# Mutational analysis of a nanobody designed against a DUF4160 domain-containing protein

The target is a DUF4160 domain-containing protein from Hyphomicrobiales.

Target sequence: MPTIFEWKGWKFLFFSLDRGEPPHVHVRKDRKELKLWLDPVRVAYNRRVPDHEVNAIVDVVNEHQKEFVDAWNRYFG

Starting nanobody, numbered sequentially rather than by an antibody scheme: QLQLVESGGGLVQAGGSMRLSCAASRNITDYVVGWHRQAPGKQRELVAKIEYEYTYYADSVKGRFTISRDNTKNTVYLQMNSLKVEDTAVYYCAAEKFLSDDLYWGQGTQVTVSS

All structures and binding effects described here are computed predictions, and none has been measured.

## Trial 1: G34I

The first trial places isoleucine at binder G34, a CDR1 residue that only grazes target L17. Predicted binding is weaker, so the starting design remains the parent. Binder I34 and H36 both come against target L17, but binder V32 and K49 lose contact with it, including the hydrogen bond from K49 to its backbone. The added bulk probably displaces the leucine from a position that already suits it.

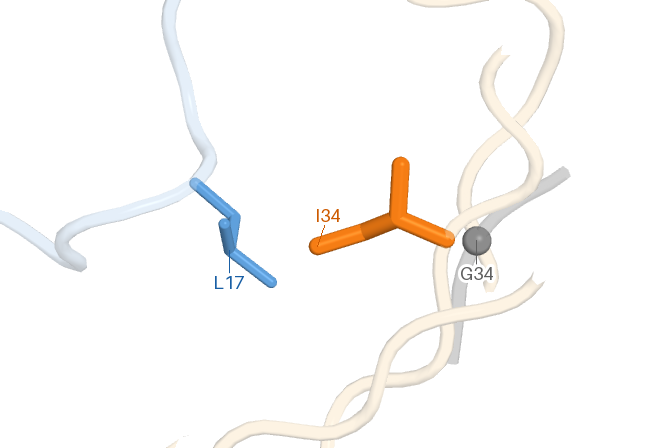
Binder mutation G34I, with the old residue in gray, the new one in orange and target L17 in blue. Throughout, dashed lines are the polar contacts of just the one model drawn; the text follows the consensus of the predictions, so the two can differ.

## Trial 2: S100D

Binder S100, in CDR3, has only marginal contact with target M1 and is changed to aspartate. The mutation is predicted to be neutral and is not retained. The aspartate stays just as peripheral, and its charge appears to find no partner.

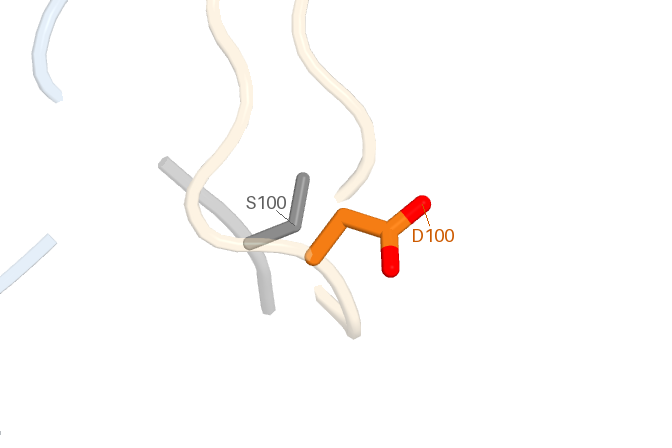
Binder mutation S100D, with no target residue near enough to be drawn.

## Trial 3: S100T

The same serine, at the fringe of target M1, now becomes threonine. Predicted binding is essentially unchanged, and the parent stands. The extra methyl group adds no contact. Together with S100D, this suggests that the position contributes little to the interface.

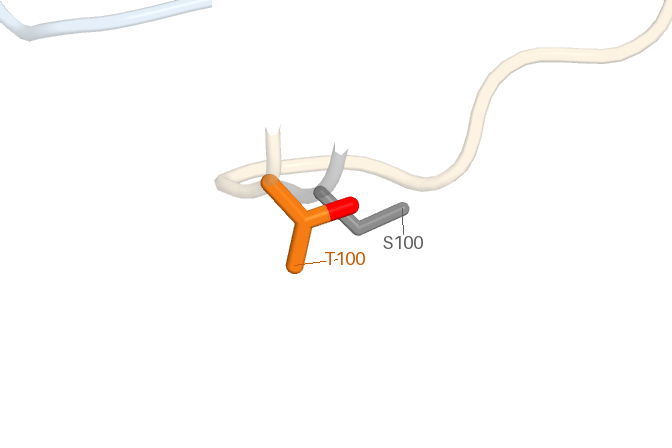
Binder mutation S100T, which lies too far from the target for any of its residues to appear.

## Trial 4: F98L

Leucine replaces binder F98, a CDR3 residue that rests against target F15. The variant is neither a better nor a poorer predicted binder and is set aside. L98 keeps the F15 contact and also reaches target R28, hydrogen bonding to it through the binder backbone, while binder V32 loses touch with F15. An aromatic ring thus seems dispensable at position 98.

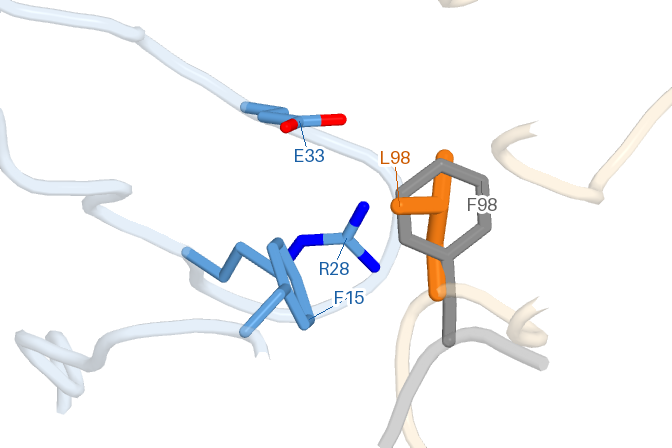
Binder mutation F98L beside target F15, R28 and E33.

## Trial 5: F98R

Binder F98, whose contact is with target F15, is next exchanged for arginine. Predicted binding is stronger, and this design becomes the parent. R98 still lies against F15, and it adds a hydrogen bond to target H26 and a salt bridge with target E33, although binder V32 loses its contacts with target F15 and L17. Arginine probably suits this mixed surface because its aliphatic stem can cover the aromatic ring while its charged tip reaches the polar residues beyond.

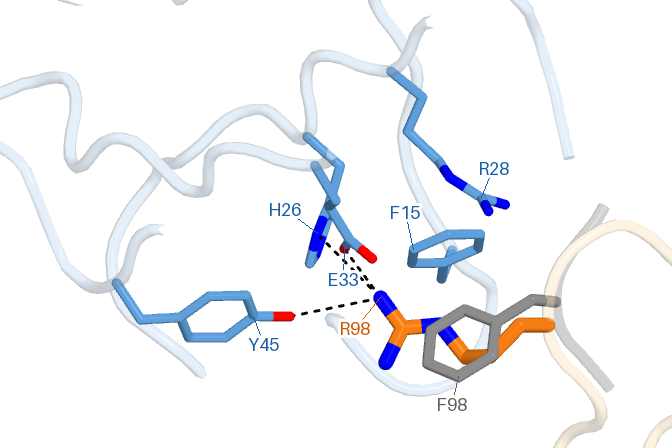
Binder mutation F98R among target F15, H26, R28, E33 and Y45.

## Trial 6: R98E

Glutamate reverses the charge of binder R98, which engages target F15, H26 and E33. The mutation is predicted to be deleterious, so arginine stays. E98 contacts F15 and forms a salt bridge with target R28, but the links to H26 and E33 disappear, and binder Y52 parts from target Y45. Either charge can find a partner here, yet pairing with E33 appears to be the more useful arrangement.

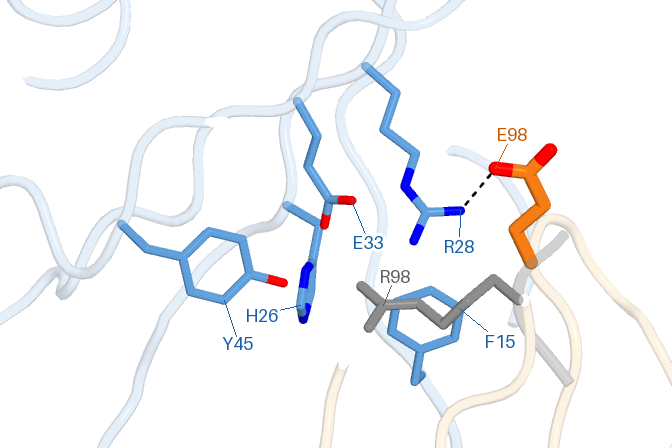
Binder mutation R98E, shown with target F15, H26, R28, E33 and Y45.

## Trial 7: E51F

Binder E51, in CDR2, forms a salt bridge with target K35 and touches target Y45, while lying near the like charges of target D18 and E21. With phenylalanine in its place, predicted binding is far weaker, and the parent is kept. The complex cannot be modelled reliably, so no new contacts can be assigned. Losing the salt bridge and forcing a large ring into a charged site are both plausible causes.

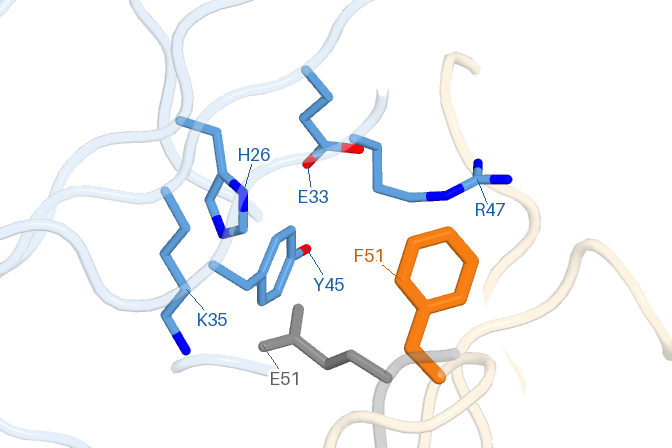
Binder mutation E51F, with target H26, E33, K35, Y45 and R47.

## Trial 8: L99D

Binder L99, a CDR3 residue that leans on target R28 in the parent, is mutated to aspartate. The result is a better predicted binder, and L99D is carried forward with F98R. D99 forms a salt bridge with R28. A carboxylate is likely a better neighbor for this positively charged side chain than a nonpolar leucine is.

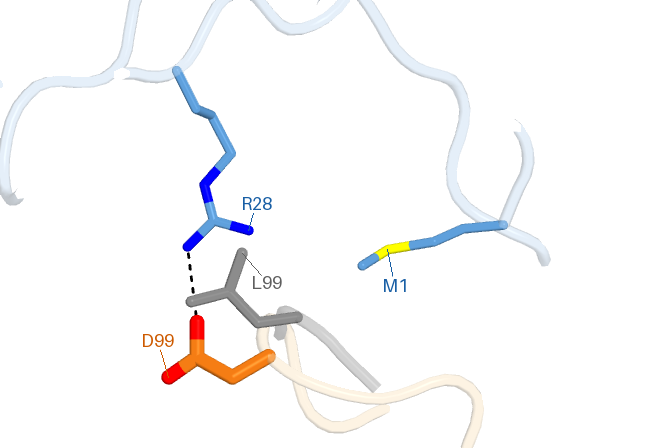
Binder mutation L99D near target M1 and R28.

## Trial 9: A94M

Methionine is introduced at binder A94, where the small CDR3 side chain meets target L17. Predicted binding is weaker, and alanine is retained. M94 still meets L17, but binder E96 loses its contact with target F15, and the backbone of binder R98 loses a hydrogen bond to target R28. New contacts from binder L46 and D101 apparently fail to compensate. As with G34I, a much larger residue beside L17 seems to disturb the surrounding fit.

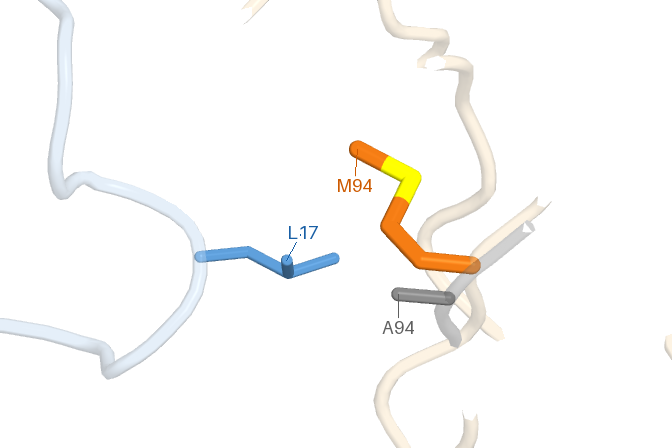
Binder mutation A94M next to target L17.

## Trial 10: Y56K

The ring of binder Y56, in CDR2, lies against target E21, P22 and W37, and this trial substitutes lysine. The change is predicted to be strongly deleterious and is discarded. No dependable binding geometry emerges, which leaves the explanation tentative. Proline and tryptophan both pair well with aromatic rings, and a flexible lysine probably cannot replace that broad surface, even with the acidic E21 nearby.

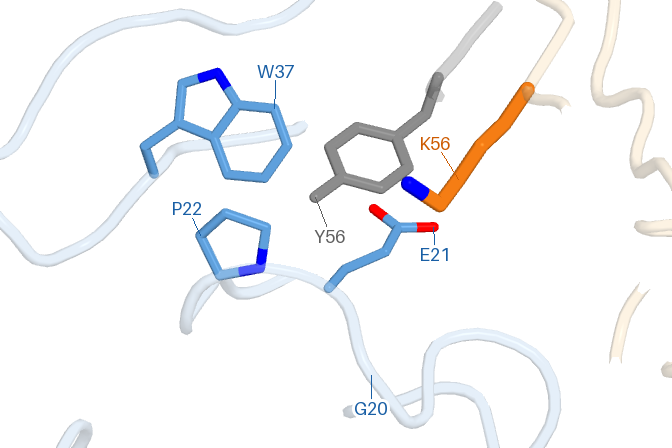
Binder mutation Y56K, with target G20, E21, P22 and W37.

## Trial 11: E51R

Arginine takes the place of binder E51, the salt-bridge partner of target K35 and a neighbor of the acidic target residues D18 and E21. This variant is a far poorer predicted binder, so the parent is unchanged. R51 touches target F15 and pairs with target E33, but it also approaches the like charge of target R28. Binder Y52 loses its hydrogen bond to E33, and binder framework residue L46 leaves target G20. The new ion pair seems a poor substitute for the one with K35.

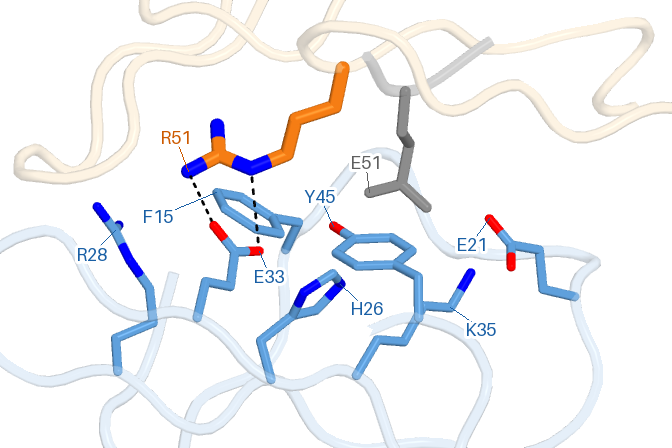
Binder mutation E51R amid target F15, E21, H26, R28, E33, K35 and Y45.

## Trial 12: E51M

Binder E51, which contacts target K35 and Y45, is here replaced by uncharged methionine. Predicted binding is much weaker, and glutamate is kept. M51 sits against target H26 and Y45, and binder Y54 gains a hydrogen bond to K35, but the same L46 and Y52 interactions are lost as with E51R. Aromatic, basic and flexible nonpolar replacements all fare badly, which suggests that the K35 salt bridge outweighs any repulsion from target D18 and E21.

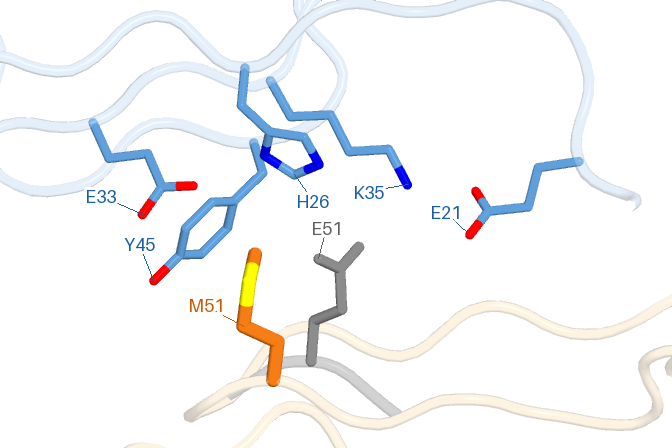
Binder mutation E51M alongside target E21, H26, E33, K35 and Y45.

## Trial 13: L103Q

Binder L103, in CDR3, makes a nonpolar contact with target L17 and is changed to glutamine. The mutation is predicted to be deleterious and is not adopted. Q103 remains beside L17 and gains a hydrogen bond to target S16, whereas binder K49 no longer lies closely against L17, nor binder Y52 against target E33. The hydrogen bond probably does not repay the cost of putting a polar amide against a hydrophobic side chain.

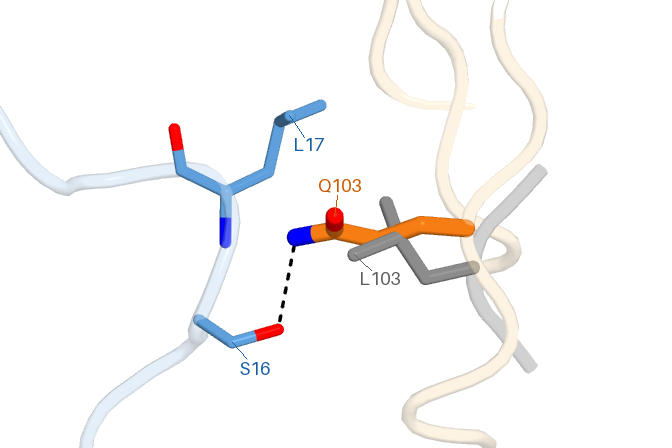
Binder mutation L103Q beside target S16 and L17.

## Trial 14: V32I

Isoleucine adds a carbon to binder V32, a CDR1 residue that only skims target L17 in the parent. Predicted binding is stronger, and V32I joins F98R and L99D. I32 reaches both target F15 and L17, restoring contacts that were lost with F98R. This modest extension likely fills a gap without the crowding suspected at binder positions 34 and 94.

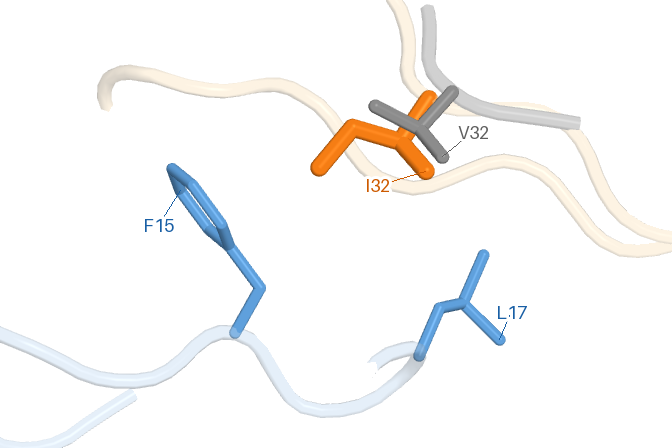
Binder mutation V32I, with target F15 and L17.

## Trial 15: D101G

Binder D101, in CDR3, hydrogen bonds to the backbone of target M1, and mutation to glycine removes its side chain. This is predicted to be beneficial, and the variant becomes the parent. G101 scarcely reaches M1, and binder R98 now lies near the like charge of target R28, so the contacts do not explain the gain. Glycine may relax the loop or avoid the cost of partly burying a charge.

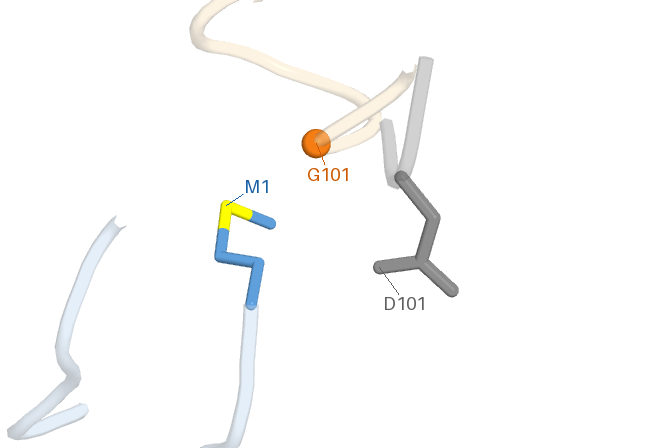
Binder mutation D101G near target M1.

## Trial 16: Y52F

Binder Y52, in CDR2, contacts target E33, Y45 and R47 and hydrogen bonds to E33. Phenylalanine, which lacks the hydroxyl group, leaves predicted binding about the same, and the parent keeps its tyrosine. F52 loses the E33 interactions but stays against Y45 and R47, suggesting that the ring matters more than the hydroxyl.

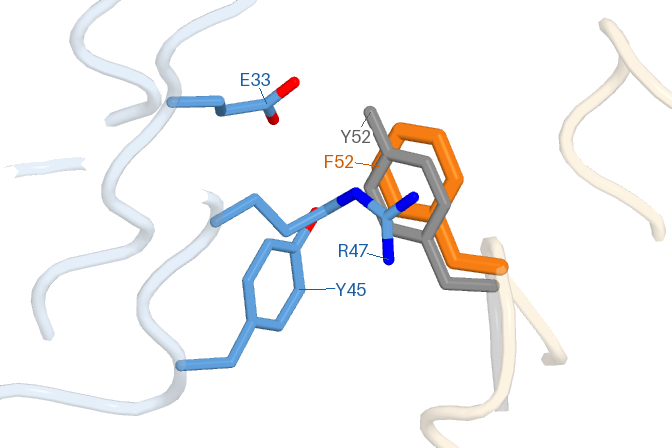
Binder mutation Y52F among target E33, Y45 and R47.

## The V32I/F98R/L99D/D101G design

The best design overall carries V32I/F98R/L99D/D101G. It is a far better predicted binder than the starting nanobody, and its interface is modelled with confidence.

Final sequence: QLQLVESGGGLVQAGGSMRLSCAASRNITDYIVGWHRQAPGKQRELVAKIEYEYTYYADSVKGRFTISRDNTKNTVYLQMNSLKVEDTAVYYCAAEKRDSGDLYWGQGTQVTVSS

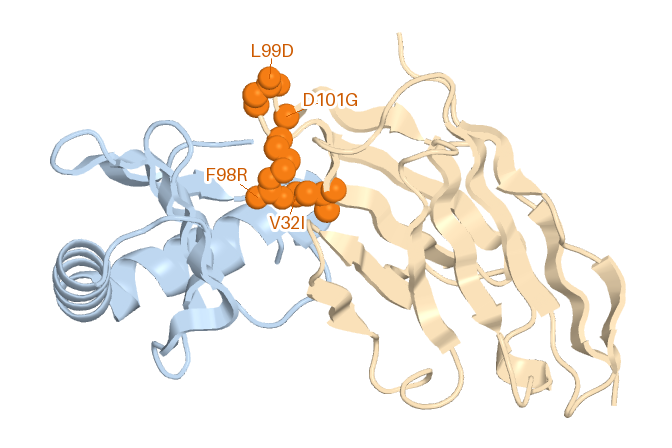
The final complex, with the target in pale blue, the binder in pale orange and the side chains that differ from the start as orange spheres.

## What the predictions favor against this target

Around target F15 and L17, the predictions favor a closely fitted, largely nonpolar surface, with isoleucine at binder position 32, leucine at 103, and the small G34 and A94 leaving room for the target leucine. Binder K49 and E96 hydrogen bond to the target backbone here, and K49 pairs with target D18 and E21, although neither binder residue is tested by mutation.

The most sensitive positions tested are in CDR2. Glutamate is favored at binder position 51, opposite target K35, and tyrosine at 56, against target P22 and W37. Either tyrosine or phenylalanine serves at binder position 52.

In CDR3, the predictions favor arginine at 98, which spans target F15 and E33, along with aspartate at 99 and glycine at 101. The hydrogen bond from R98 to target H26 and the salt bridge from D99 to target R28 are not evident in the final model, so both are less certain than the pairing with E33. Binder position 100 tolerates both substitutions tried.

The changes to avoid, according to the predictions, are added bulk at binder positions 34 and 94, a polar amide at 103, an acid in place of R98 and, above all, loss of the carboxylate at 51 or the aromatic ring at 56.